# Tuning a nanobody against a Turicibacter HTH-like domain

A tyrosine on one of the target's helices sits at the center of this site, with a glutamine in the loop just beyond it. The target is an HTH-like domain-containing protein from Turicibacter, possibly just one domain of it, and the binder is a 126-residue nanobody. All structures and outcomes here are computer predictions, with no experimental check.

Target: MEELRLGKALRELYNQAAQAQDRVIMLYLFGVKHGKMIVEKQLSLSYILCYAQLPESYRSEIEKGIKLGQYVKAIER

Starting nanobody: DVQLVESGGGLVQAGGSLRLSCAASGFTVSDYIMYWGRQAPGKGREWVSGISARRGYTAYASSVKGRFTISRDNAKNTLYLQMNNLKPEDTALYYCVKITYGDDDDDDDDDIEDYWGQGTQVTVSS

Structure prediction before any mutation:
């Protein structure tokens, strides 16, 4: 299921943050990278967050990243 | 051996309440991500509510938020779904699922494996 794969991707991004201040940025980055698919396929952010083992309250930050992704793209390295 | 047994379903009038139980054996419920799903006749499966491992963060589909509450009782090794203000559109076979979170080891195949109960029927009459 797409939500399971995205939940794993979210957890991996979240864990890559070396400092607490980078964790919110990783939530935004997740929204930028995956927001188009989430919206187009009507995927559940709640399910994605649950699989990522993150609180529902992080939904608002991911939604901000989804909006930001309408204007920017993630740099691939 | 992993086993999940759902119970507590039944026939209830709209506006009523039910509490579903998922008795687990072969593993400790708090060590895994668990969720309730449902399937209405002739429709695909829908994720309803989940609870994360250890910390127990809860999450809900928008269609049930505010009406349903997921919980677990670690002493009884049981997952629950309290369903309030039931509607006819909640009619479905409800099942619990255990997810193996595969990010903790080298084995990637385990991150998508889930174990399913047989389900308990909930029927909501108008």
């Amino acid at each position: 299921m797409e939500e399971l794969r995205l939940g794993k991707a979210l957890r991996e991004l979240y864990n890559q943050a070396a400092q607490a201040q980078d964790r919110v940025i990783m939530l935004y980055l997740f929204g930028v990278k995956h927001g188009k698919m989430i919206v187009e396929k009507q995927l559940s952010l709640s399910y994605i967050l649950c699989y990522a083992q993150l609180p529902e309250s992080y939904r608002s930050e991911i939604e901000k990243g989804i909006k930001l992704g309408q204007y920017v793209k993630a740099i691939e390295r | 051996d992993v086993q999940l047994v759902e119970s507590g379903g039944g026939l209830v009038q709209a506006g009523g309440s039910l509490r579903l139980s998922c008795a687990a054996s072969g593993f400790t419920v708090s060590d895994y991500i668990m969720y309730w799903g449902r399937q209405a006749p002739g429709k695909g499966r829908e994720w309803v509510s989940g609870i994360s491992a250890r910390r127990g963060y809860t999450a809900y589909a928008s269609s049930v938020k505010g009406r349903f509450t997921i919980s677990r009782d670690n002493a009884k090794n049981t997952l629950y779904l309290q369903m309030n203000n039931l509607k006819p559109e909640d009619t479905a076979l409800y099942y619990c699922v255990k997810i193996t979170y595969g990010d903790d080891d080298d084995d990637d195949d385990d991150d998508i494996e889930d174990y399913w109960g047989q389900g308990t029927q909930v029927t909501v009459s108008s």

Numbering is sequential along each chain, not by an antibody scheme. Initially, binder I33, I99 and Y101 surround target Y51, CDR2 lies along target Q53, L54 and P55, and framework W47 covers target S46, Y47 and C50. Mutations always refer to the binder.

## 1. S52->N, A59->H, D104->E

In CDR2, S52 rests against target Q53 and A59 against target S46, while D104 in CDR3 has no steady partner. This variant comes out ahead in the prediction and becomes the current lead.

N52 stays on Q53, and E104 remains unengaged. H59 reaches target S46, L49, C50 and E56 and hydrogen-bonds to the L54 backbone. A polar ring filling space that alanine leaves empty is the likeliest explanation, though it isn't tested alone.

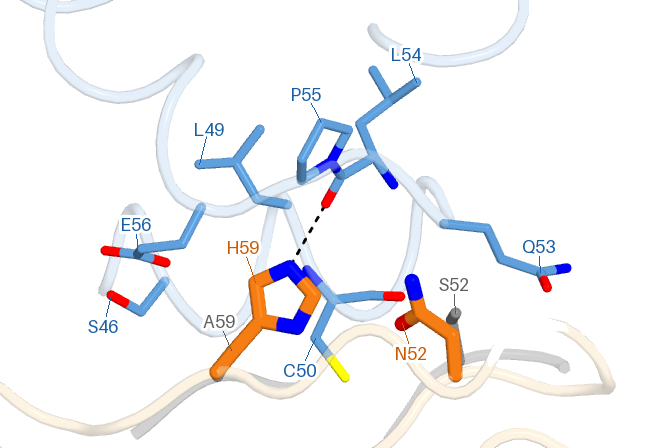
A59->H and S52->N near target S46, C50, Q53 and E56, with old side chains gray, new ones orange and target residues blue. Each close-up shows one of several predicted models, with close polar atoms joined by dashes; the text follows the consensus of the predictions, so the two can differ.

## 2. I33->L, N52->S, H59->A, D114->E

I33 in CDR1 touches target Y51 and Q53, N52 touches Q53, H59 spans target S46 to E56, and D114 is free. The prediction puts this variant behind, so the current lead stays.

L33 trades Q53 for target C50, S52 keeps Q53, and E114 grazes target L4. A59 retains only S46 and C50, and losing the histidine's reach and hydrogen bond probably hurts.

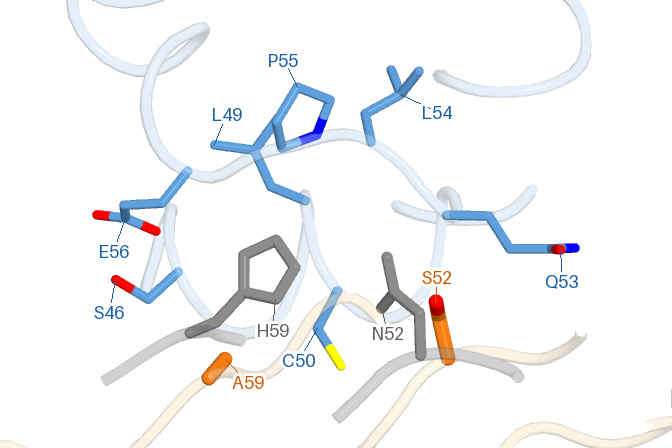
H59->A and N52->S beside target S46, C50, Q53, L54 and E56.

## 3. I33->N, Y101->M, D106->N, D114->Q

I33 lies against target Y51 and Q53, Y101 only brushes Q53, and neither aspartate has a steady contact. The combination comes out ahead and takes over as the current lead.

N33 sits against Q53, while M101 settles among target R11, Y51 and A52. Flexible methionine may fit there more easily than a rigid ring. N106 remains free and Q114 skims target L4, although both take charge off a very acidic CDR3.

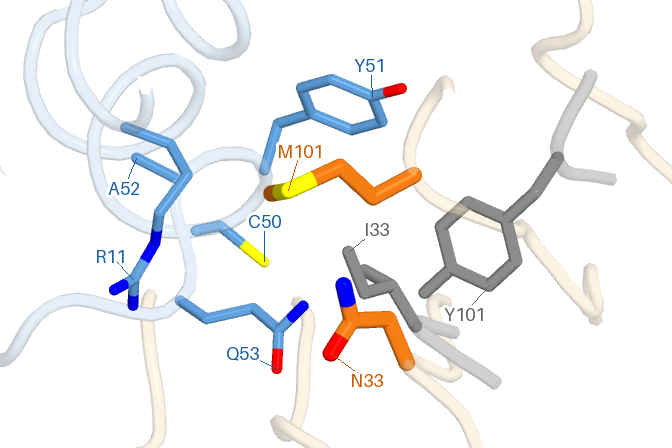
I33->N and Y101->M with target R11, Y51, A52 and Q53.

## 4. N52->S, E104->G, D109->I

N52 touches target Q53 and hydrogen-bonds to the target C50 backbone. E104 hydrogen-bonds to target N15 but crowds the similarly charged E12, and D109 has no regular partner. In the prediction this variant moves ahead, making it the current lead.

G104 removes the like-charge pairing, and I109 lies against target R5. S52 gives up its hydrogen bond but keeps Q53, while binder N33 gains bonds to Q53 and the target Y51 backbone. Less repulsion and better packing could both contribute.

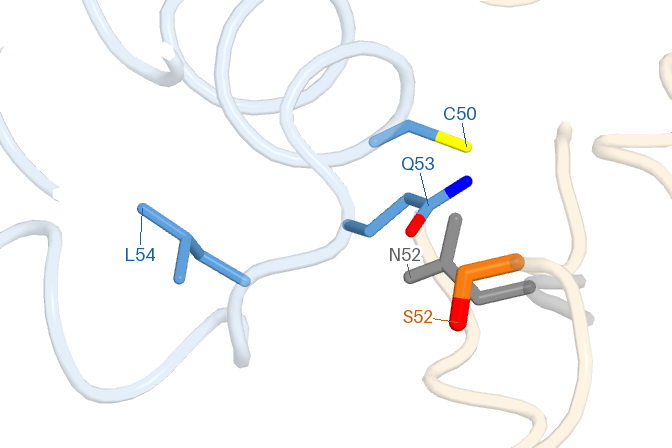
N52->S next to target C50, Q53 and L54.

## 5. N33->D, I99->T, D105->S, D107->F

N33 hydrogen-bonds to target Y51 and Q53, and I99 contacts target L4 and Y51. D105 makes a backbone hydrogen bond to target K8, and D107 grazes target R5. The variant falls far behind and is dropped.

No reliable placement emerges, so the causes are inferred. Aspartate lacks asparagine's hydrogen-bond donor, and threonine offers less hydrophobic surface than isoleucine.

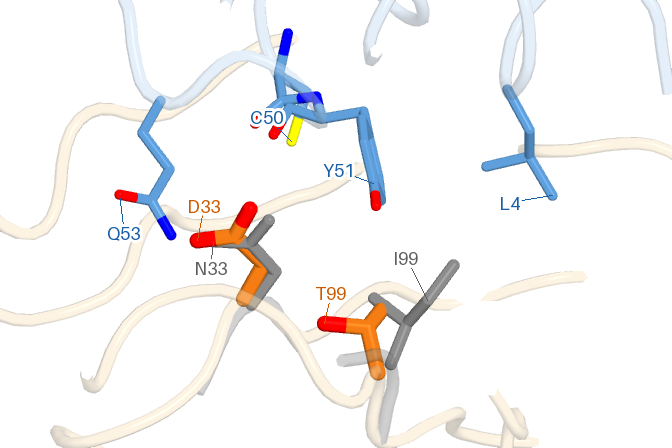
N33->D and I99->T, laid onto the current lead's pose, near target L4, Y51 and Q53.

## 6. N33->Y, H59->M, M101->N, D105->W

N33 bonds to target Y51 and Q53, H59 to the target L54 and E56 backbones, and D105 to target K8. M101 nestles against target R11, Y51 and Q53. This set lands far behind the current lead, which is kept.

The model cannot settle on a complex. Methionine cannot reproduce histidine's polar bonds, and asparagine at 101 is shorter and less greasy, but the blame can't be apportioned.

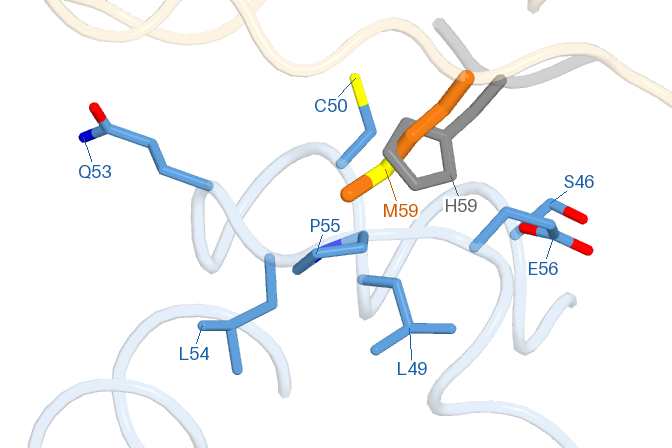
H59->M with target S46, L49, C50, L54 and E56.

## 7. S52->A, T100->L, D108->E

S52 touches target Q53, while T100 and D108 make backbone hydrogen bonds to target Y51 and K8, respectively. Conservative as two of these look, the variant comes out far behind and is discarded.

A52 still meets Q53, but L100 loses steady contact and E108 only skims K8. Binder N33 also loses its bond to Q53. Since backbone bonds disappear, a change in CDR3 shape is plausible.

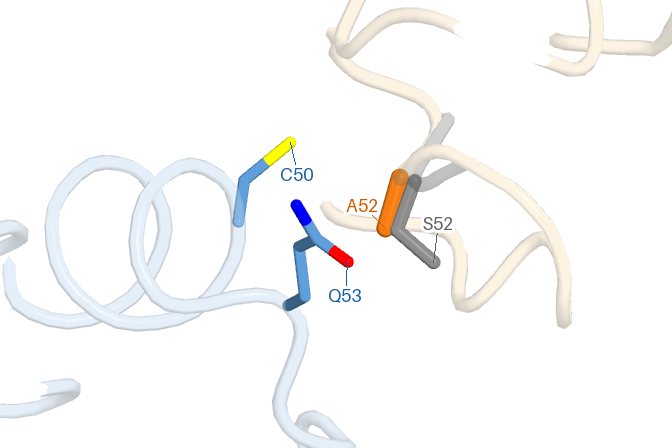
S52->A beside target C50 and Q53.

## 8. Y35->I, T58->S, D107->R

Y35 in CDR1 leans on target Y47, whereas T58 and D107 make only glancing contact with target E56 and R5. The prediction places the variant far behind, leaving the current lead unchanged.

I35 still reaches Y47, S58 still grazes E56, and R107 finds no partner. However, binder N33 lets go of target Q53, and binder W47 of target C50. The tyrosine may brace its neighbors, or arginine may be unwelcome near R5.

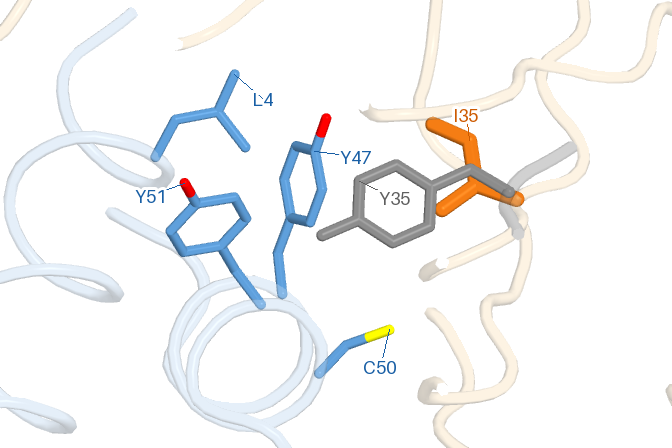
Y35->I among target L4, Y47, C50 and Y51.

## 9. N33->S, Y57->G, T100->I, D103->T

N33 and T100 both hydrogen-bond to target Y51, with N33 also holding Q53. Y57 covers target Q53, L54 and P55, and D103 brushes target K8. Together these mutations come out far behind, and none is kept.

S33 and I100 retain only faint contacts, and G57 and T103 have no steady ones. Binder R54 now bonds to Q53 but sits near the like-charged target R11. Stripping away both the aromatic cover and the hydrogen bonds around Y51 probably costs the most.

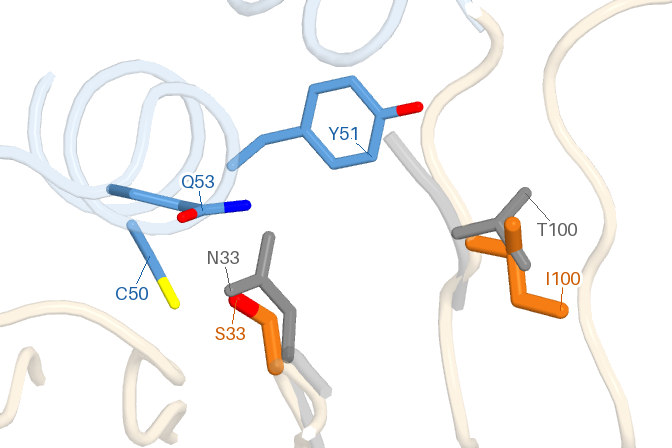
N33->S and T100->I near target C50, Y51 and Q53.

## 10. Y57->Q, T100->Y, Q114->V

Y57 lies along the target's Q53 to P55 loop, T100 bonds through its backbone to target Y51, and Q114 just reaches target L4. The result trails far behind in the prediction and is set aside.

The binding mode is too uncertain to read. Glutamine lacks a broad ring to lay against proline, and tyrosine may be too bulky for position 100.

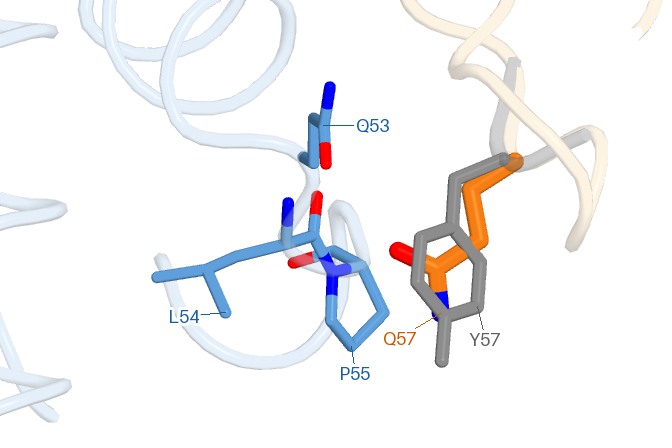
Y57->Q, laid onto the current lead's pose, by target Q53, L54 and P55.

## 11. G50->S, S52->G, D105->L

Binder G50 lightly touches target C50, S52 meets target Q53, and D105 has its backbone bond to target K8. The current lead holds, with this variant far behind.

Without a trustworthy pose, contacts can't explain the loss. Position 50 may have little room for a side chain, and leucine removes a negative charge near K8.

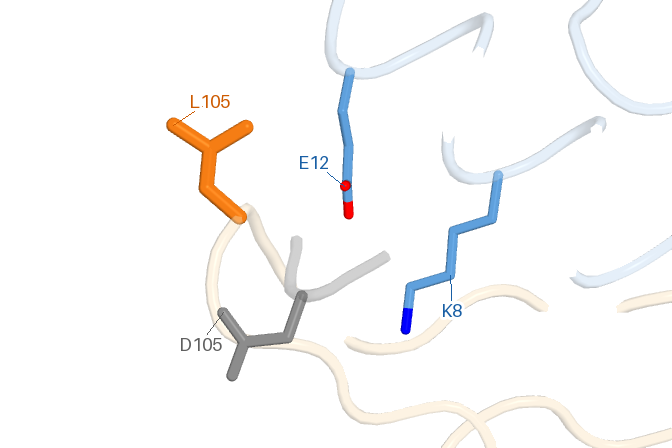
D105->L, laid onto the current lead's pose, near target K8 and E12.

## 12. H59->A, G104->D, N106->D, I109->D

H59 fills the patch between target S46 and E56, and G104 grazes target K8 and E12. N106 touches target A9 and makes a backbone bond to E12, while I109 rests on target R5. Restoring these starting residues puts the variant behind, and it is not adopted.

A59 again keeps only S46 and C50. D104 has no steady contact, D106 and D109 merely brush K8, and binder D105 loses its bond to K8. Extra acid apparently doesn't compensate for lost packing, even beside a lysine.

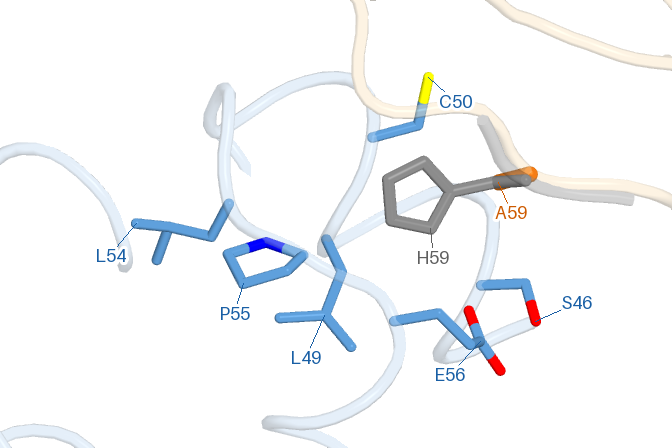
H59->A with target S46, L49, C50, L54 and E56.

## 13. H59->A, G104->D, N106->D

This time I109 stays, while H59 (on target S46 to E56), G104 (near target K8 and E12) and N106 (on target A9 and E12) change. This variant also comes out behind, so the current lead stands.

A59 shows the same reduced footprint, D104 sits close to the negative E12, and D106 takes over the backbone bond to K8 from D105. Keeping I109 is therefore not enough. The missing histidine and renewed repulsion are both suspects.

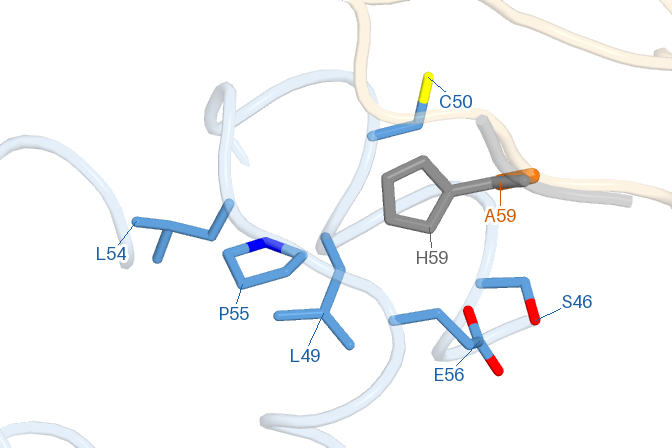
H59->A against target S46, C50, L54, P55 and E56.

## 14. N33->H, G50->F, A53->Q, G102->E

N33 holds target Y51 and Q53, and G102 makes a backbone bond to Y51. Binder G50 and A53 lightly touch target C50 and Q53, respectively. The prediction leaves this variant far behind, and it goes no further.

No dependable complex is predicted. Every replacement is larger, so crowding is a reasonable guess, especially where glycines approach the target.

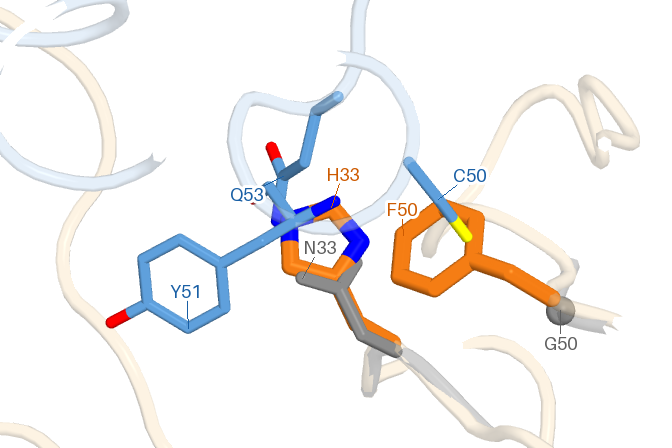
N33->H and G50->F, laid onto the current lead's pose, near target C50, Y51 and Q53.

## 15. N33->Y, T58->H, D108->E, D111->W

N33 bonds to target Y51 and Q53, and T58 grazes target E56. Both aspartates engage target K8, D108 through its backbone and D111 through a salt bridge. The variant ends up far behind, and the current lead remains.

Y33 touches target Y47, C50 and Y51 but makes neither hydrogen bond, and binder Y35 loses Y47. H58 still grazes E56, while E108 and W111 disengage. The new aromatic packing seems a poor trade for the lost polar contacts.

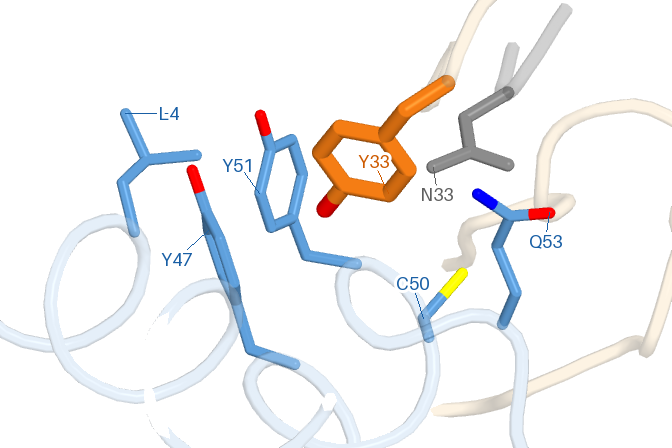
N33->Y among target Y47, C50, Y51 and Q53.

## 16. Y35->D, I51->L, Y57->D

Y35 contacts target Y47, binder I51 skims target C50, and Y57 covers target Q53, L54 and P55. This variant comes out far behind in the prediction and is not carried forward.

D35 hydrogen-bonds to Y47, L51 still skims C50, and D57 keeps only P55. Binder N33 loses its bond to Q53, and T100 its bond to target Y51. Small charged groups likely cannot replace the two rings' packing.

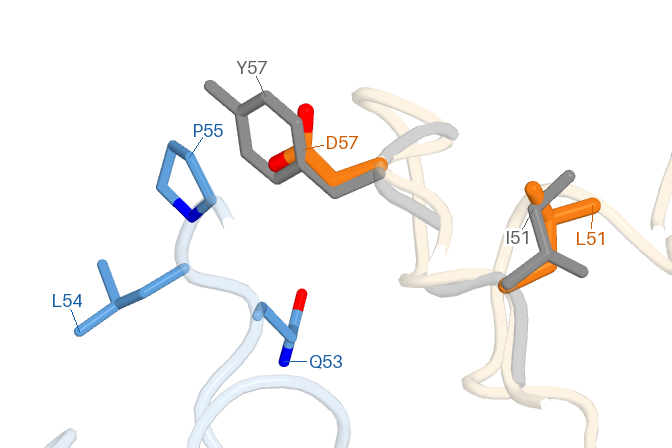
Y57->D and I51->L beside target Q53, L54 and P55.

## The best design

Variant 4 is the best overall, far ahead of the start and with a confidently predicted interface. It carries I33->N, A59->H, Y101->M, D104->G, D106->N, D109->I and D114->Q.

Final sequence: DVQLVESGGGLVQAGGSLRLSCAASGFTVSDYNMYWGRQAPGKGREWVSGISARRGYTHYASSVKGRFTISRDNAKNTLYLQMNNLKPEDTALYYCVKITMGDGDNDDIDDIEQYWGQGTQVTVSS

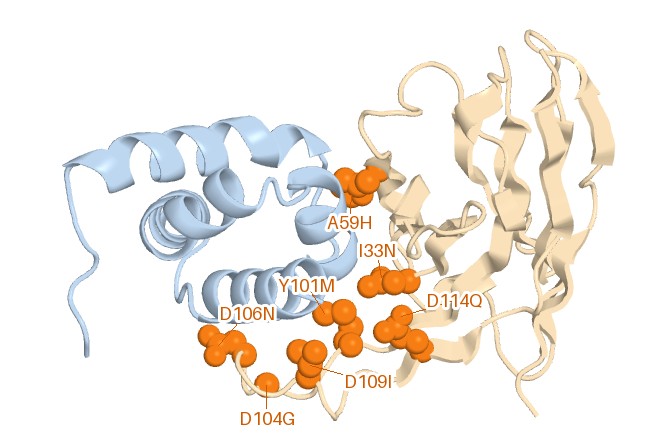
The whole final complex, with the target pale blue, the binder pale orange and side chains that differ from the start as orange spheres.

## What this target wants

Mutations always come in groups here, so individual preferences are inferences. Around target Y51 and Q53, the predictions favor a compact amide at binder position 33, hydrophobic I99, M101 and I112, and the backbone bonds of T100 and G102. On the neighboring surface, they favor aromatics at binder 35, 47 and 57, plus histidine at 59 for both packing and hydrogen bonding.

Along the target's first helix, they favor selective charge: binder D105, D108 and D111 engaging K8, neutral residues at 104 and 106 near E12, and isoleucine at 109 against R5.

The predictions argue against shrinking binder Y35, Y57 or H59, enlarging G50, T100 or G102, giving up N33's hydrogen bonds, or placing acid beside target E12.